The target is the anti-sigma factor antagonist from Streptomyces.

Target sequence: MTPIHDADRPARRLRAEQRTAAGIRVVSLHGEIDHNAKDLLRKALGPYDARPAHIVADLGGVTFLDSSGISVFIAAHQQIADAGGWLRIAAPQEAVREVLRLVTVDSVIACYPTLEQALSG

Starting nanobody: DVQLVESGGGLVNPGGSLRLSCAASGRTISGYTMGWFRQAPGKEREFVVAIDNNGETADAVSLEGRFTISRDNAKNTVYLQINSLRPEDTAVYYCASRRSDPYNFHYGPGYFDYWGQGTLVTVSS

Nothing here is measured in a lab: every structure and every outcome is a model's prediction.

## Step 1: Positions 52 and 59

We begin with D52N/D59I in CDR2, numbering sequentially along each chain, and the model finds the nanobody far less likely to bind. In our template, the starting design, Asp52 forms a salt bridge with target Arg19, while Asp59 hydrogen-bonds to target Gln18. Asparagine lacks the charge and isoleucine the polar group, but the variant cannot be placed reliably, so we cannot say which matters.

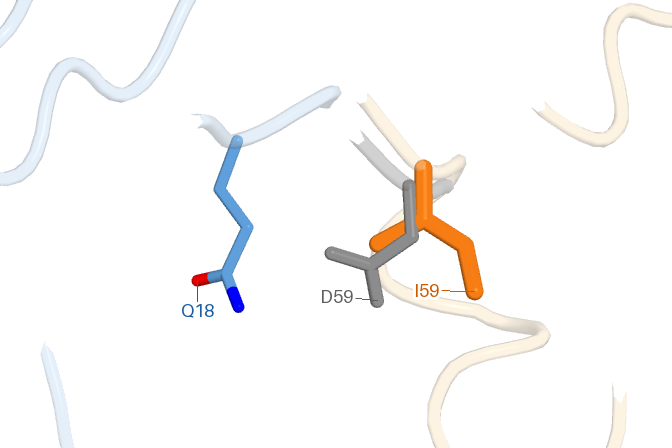
D59I beside target Gln18, with the old side chain in gray, the new one in orange and the target in blue. In every panel, a dashed line is a polar contact in that particular model; some don't hold up in repeat predictions, and the text doesn't count them.

## Step 2: Positions 57 and 58

T57S/A58L makes predicted binding much less likely. The binder's Thr57 only grazes the target, but Ala58 rests against target Arg19. Leucine may be too bulky there, though we have no dependable pose to check.

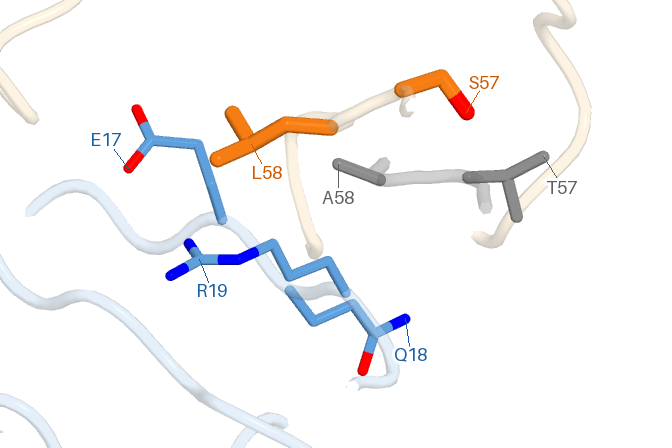
T57S/A58L, with target Glu17, Gln18 and Arg19.

## Step 3: Positions 56 and 57

With E56Y/T57I, the modelled chance of binding drops sharply. Both original residues just brush target Arg19 and Thr20. Their more hydrophobic replacements leave the complex uncertain, and such light contacts do not explain why.

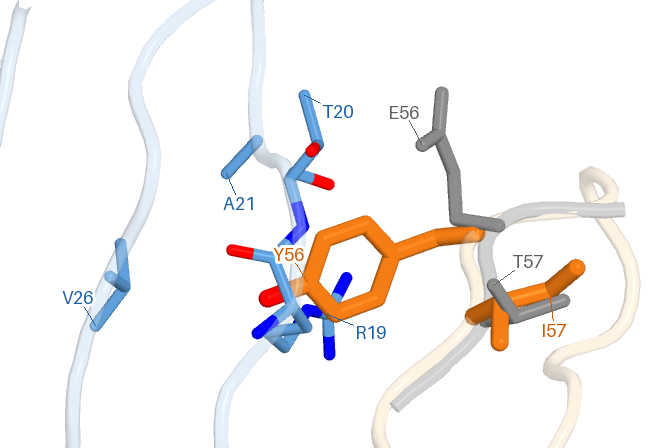
E56Y/T57I laid onto the template's pose, near target Arg19, Thr20, Ala21 and Val26.

## Step 4: Positions 56 and 107

E56S/Y107D is about as likely to bind as the template, by the model, so we keep the template. Ser56 stays at the fringe. In CDR3, Asp107 still lies against target Glu17, but it loses tyrosine's hydrogen bond to target Arg19 and brings two negative charges together. That looks unfavorable, yet the pair shows no net cost.

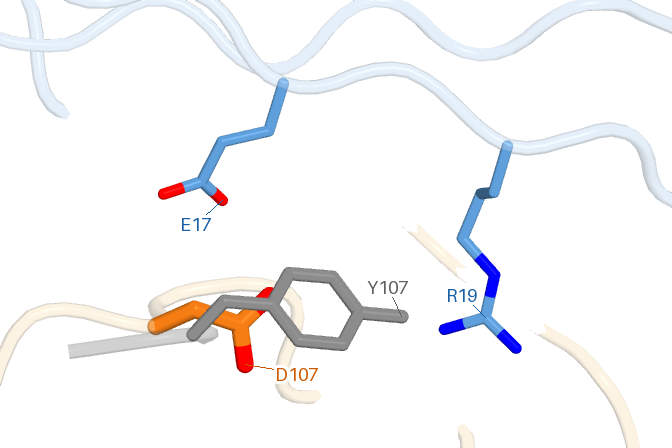
Y107D next to target Glu17 and Arg19.

## Step 5: Positions 54 and 106

Next comes N54K/H106R, which the model judges more likely to bind. Position 54 has no lasting contact before or after. Arg106, longer than histidine, now reaches target His30, and the binder's Glu56 gains a salt bridge to target Arg19. Either contact could help, and we cannot separate the substitutions. Both enter the template.

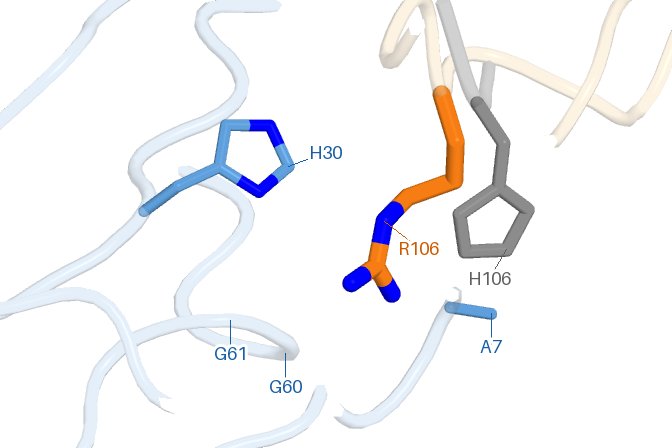
H106R, with target Ala7, His30, Gly60 and Gly61.

## Step 6: Positions 59 and 105

D59L/F105R lowers the predicted likelihood of binding. Leu59 keeps the backbone hydrogen bond to target Gln18 but loses the additional one. Phe105 lay against target Arg19, Ala21, Val26 and Leu115; Arg105 instead puts a positive charge near Arg19, probably repelling it. The binder's salt bridges from Asp52 and Glu56 also go, as does the contact of Arg106 with target His30.

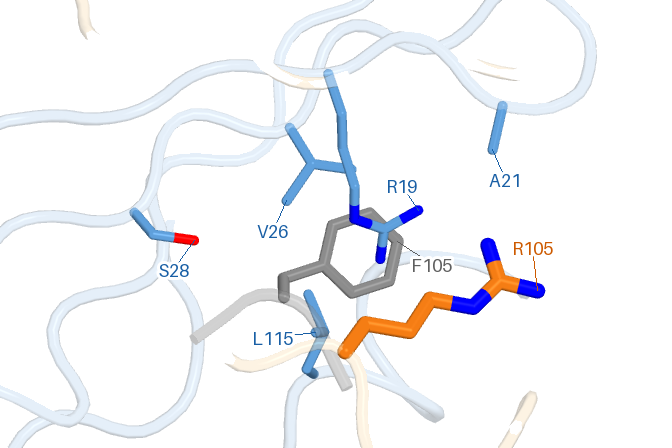
F105R among target Arg19, Ala21, Val26, Ser28 and Leu115.

## Step 7: Position 105

F105H, on its own, is far more likely to bind in the model's view, and becomes the template. Histidine keeps the packing on target Arg19 but gives up phenylalanine's hydrophobic contacts and a backbone hydrogen bond to target Ser28.

The nanobody also shifts. Its Glu64 settles against target Lys43, while the Asp52 and Glu56 salt bridges and the Ala58 packing, all with target Arg19, disappear. Perhaps the smaller, polar ring allows a better overall fit, even at the price of those contacts.

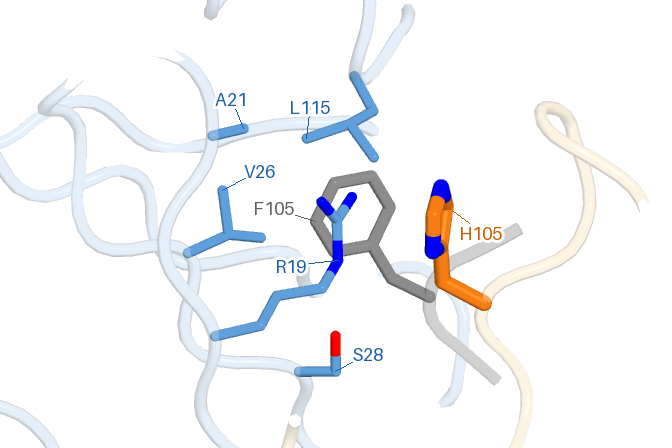
F105H, with target Arg19, Ala21, Val26, Ser28 and Leu115.

## Step 8: Position 107

Binding becomes much less likely with Y107R, according to the model. Arginine lies against target Glu17 as tyrosine did, but forms no salt bridge despite the opposite charges, and the binder moves. Tyrosine's shape may matter more here than charge pairing.

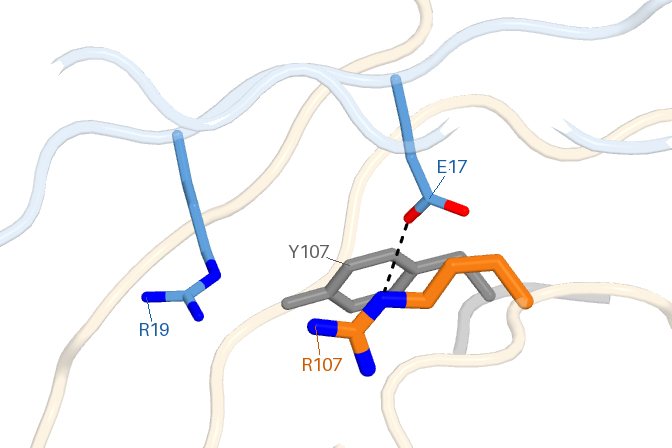
Y107R beside target Glu17 and Arg19.

## Step 9: Positions 56 and 111

For E56D/Y111D, the prediction is a greater chance of binding, and we carry both forward. Position 56 has no stable contact with either acid. Asp111 gives up tyrosine's packing on target Asp8, while the binder's framework Glu44 picks up target Pro10. This exchange does not clearly explain the gain, and neither substitution can take sole credit.

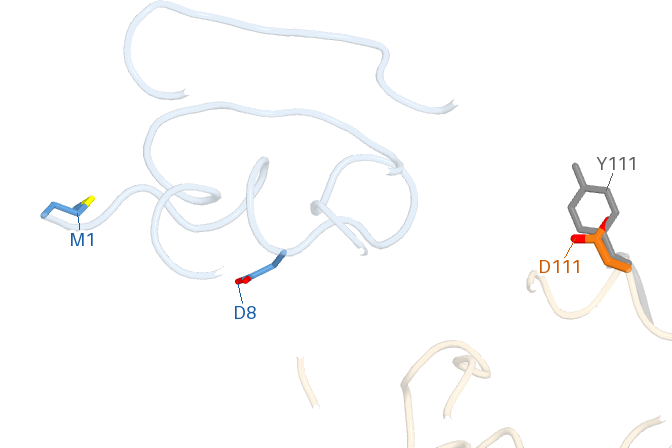
Y111D, with target Met1 and Asp8.

## Step 10: Positions 59 and 107

The model rates D59Y/Y107W far less likely to bind than the new template. Tyr59 retains the hydrogen bonds and packing with target Gln18, and Trp107 still meets target Glu17. Both side chains are larger, but the contacts reveal no cause.

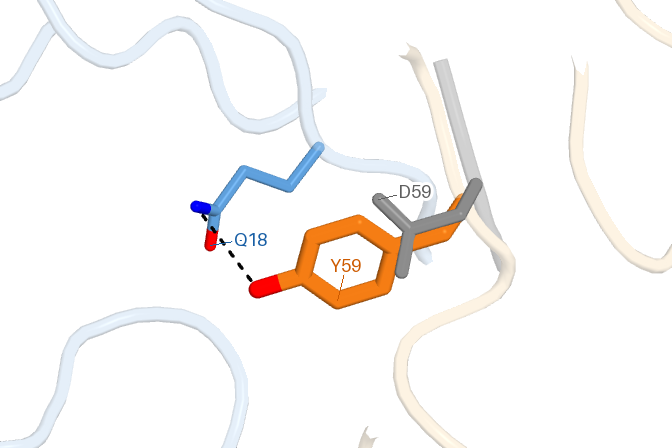
D59Y next to target Gln18.

## Step 11: Position 105

H105T cuts the computed chance of binding steeply. In the current template, His105 both packs against and hydrogen-bonds to target Arg19. Threonine instead bonds to target Asp58 and touches target Leu115. Elsewhere, the binder's Ala58 meets target Arg19 and its Tyr103 meets target Glu116, while its Glu64 stops packing on target Lys43. The new contacts apparently cannot replace the arrangement that histidine supports.

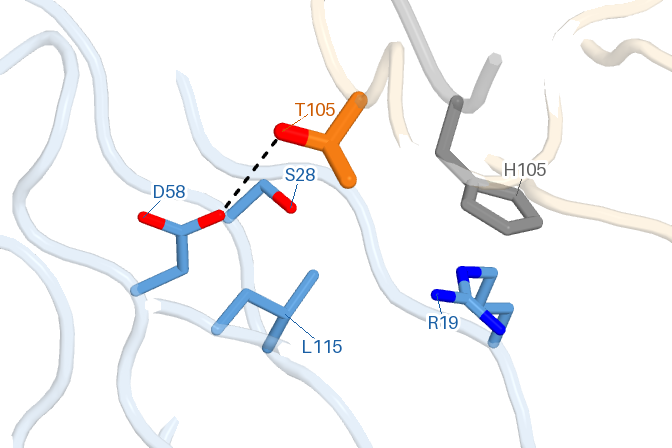
H105T among target Arg19, Ser28, Asp58 and Leu115.

## Step 12: Positions 59 and 105

D59P/H105Y comes out of the model much less likely to bind, with no trustworthy pose. Proline has no backbone NH and could disrupt the pairing with target Gln18, while tyrosine may be too large for histidine's place on target Arg19. Either could be responsible.

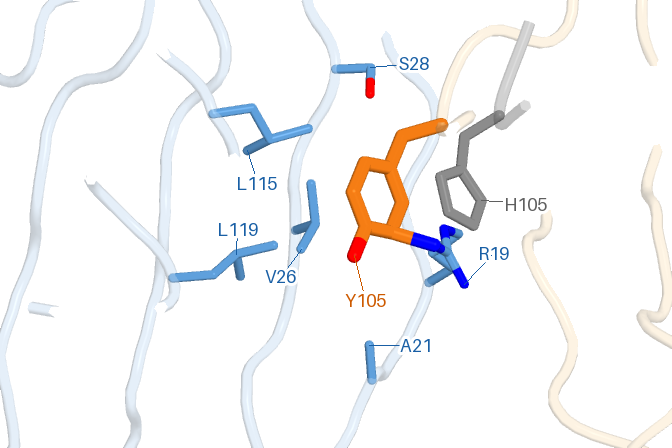
H105Y, with target Arg19, Ala21, Val26, Ser28, Leu115 and Leu119.

## Step 13: Position 105

H105F restores the original residue, and predicted binding becomes far less likely. Phenylalanine regains target Val26, Leu115 and Ser28, and still packs on target Arg19, but loses histidine's hydrogen bond to it. As with threonine, the binder's Ala58 and Tyr103 gain contacts. Touching more of the target need not make a better design.

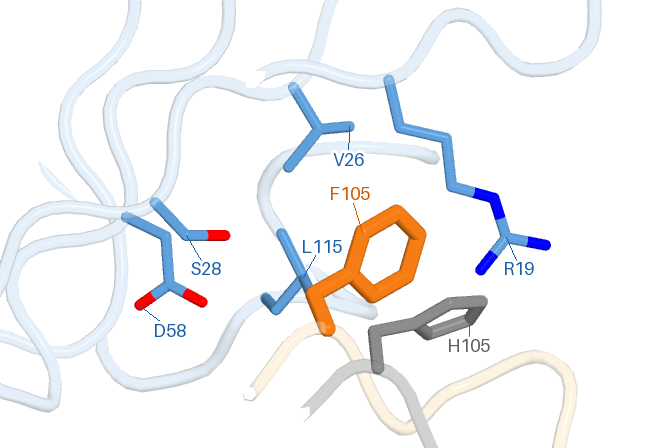
H105F near target Arg19, Val26, Ser28, Asp58 and Leu115.

## Step 14: Position 59

Now D59Y appears alone, leaving the design much less likely to bind, by the model. Its interactions with target Gln18 persist, although the binder's Val61 no longer packs on that residue. This substitution could thus account for step 10 by itself, which leaves the effect of Trp107 unknown.

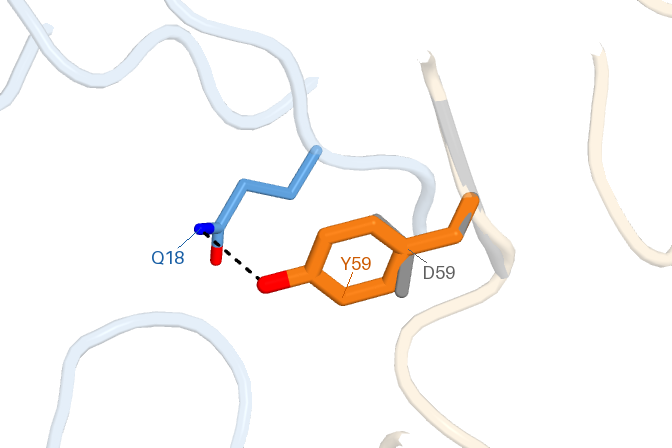
The single substitution D59Y, with target Gln18.

## Step 15: Positions 57 and 59

With T57M/D59T, the model sees binding as less likely. Met57 stays as peripheral as threonine was. Thr59 holds the backbone hydrogen bond to target Gln18 but loses the other bond and the packing. Aspartate's particular size and charge may suit this spot, though the pair does not isolate it.

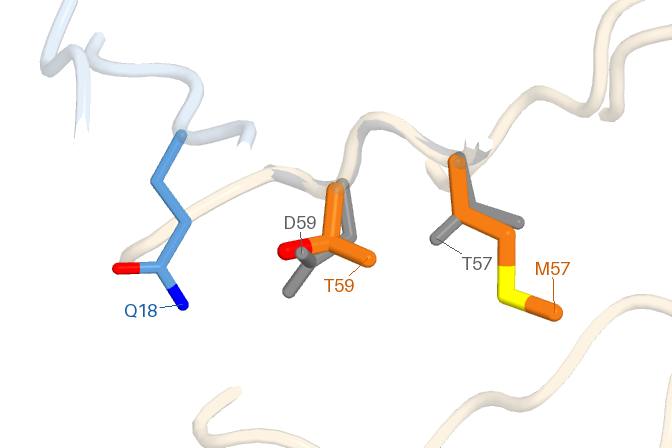
T57M/D59T beside target Gln18.

## Step 16: Position 107

Y107G brings a large fall in the predicted likelihood of binding. Without the ring, position 107 hardly reaches target Glu17, and a new contact between binder Tyr103 and target Glu116 does not compensate. Lost packing and a floppier loop are both plausible causes.

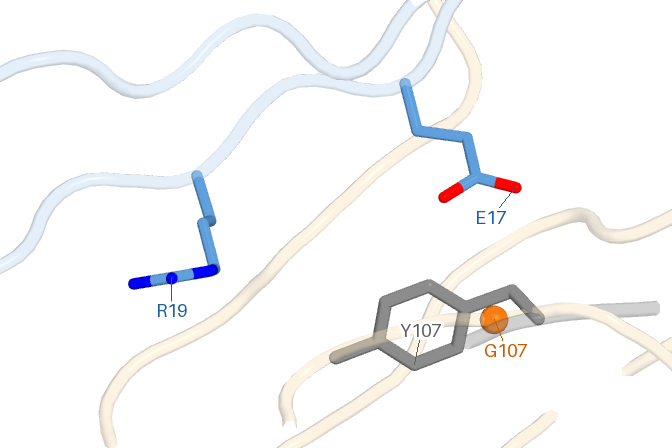
Y107G, with target Glu17 and Arg19.

## What this target wants

The best design is the template from step 9. It carries N54K/E56D/F105H/H106R/Y111D, has a confidently modelled interface, and is predicted to be far more likely to bind than the start.

Final sequence: DVQLVESGGGLVNPGGSLRLSCAASGRTISGYTMGWFRQAPGKEREFVVAIDNKGDTADAVSLEGRFTISRDNAKNTVYLQINSLRPEDTAVYYCASRRSDPYNHRYGPGDFDYWGQGTLVTVSS

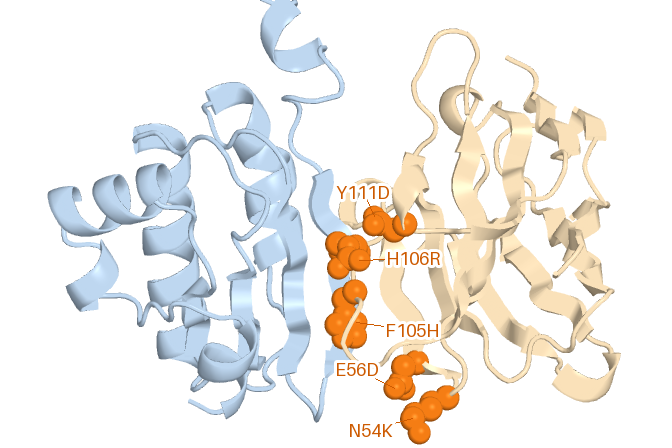
The final complex, with the target in pale blue, the binder in pale orange and side chains that differ from the start as orange spheres.

The predictions favor a binder that lies along the target strand from Ala16 to Arg19. Framework Val61 pairs its backbone with target Ala16 and also packs on the target helix at Leu40, Lys43 and Ala44. Nearby, binder Glu64 forms a salt bridge with target Lys43, while binder Phe47 and Glu44 rest on target Glu17 and Pro10, respectively. These framework positions are never varied here, so their preferences remain untested.

In the loops, the clearest preference is histidine at 105, a compact polar ring that packs and hydrogen-bonds on target Arg19. The model also favors keeping aspartate at 59 against target Gln18, and tyrosine at 107 against target Glu17, although the starting design tolerates Asp107 alongside Ser56. Lys54, Asp56, Arg106 and Asp111 have support only as members of pairs.

On these predictions, avoid phenylalanine or threonine at 105, arginine or glycine at 107, and tyrosine at 59. Be wary of any other change at 57 to 59, since every variant altering that stretch is computed to be less likely to bind.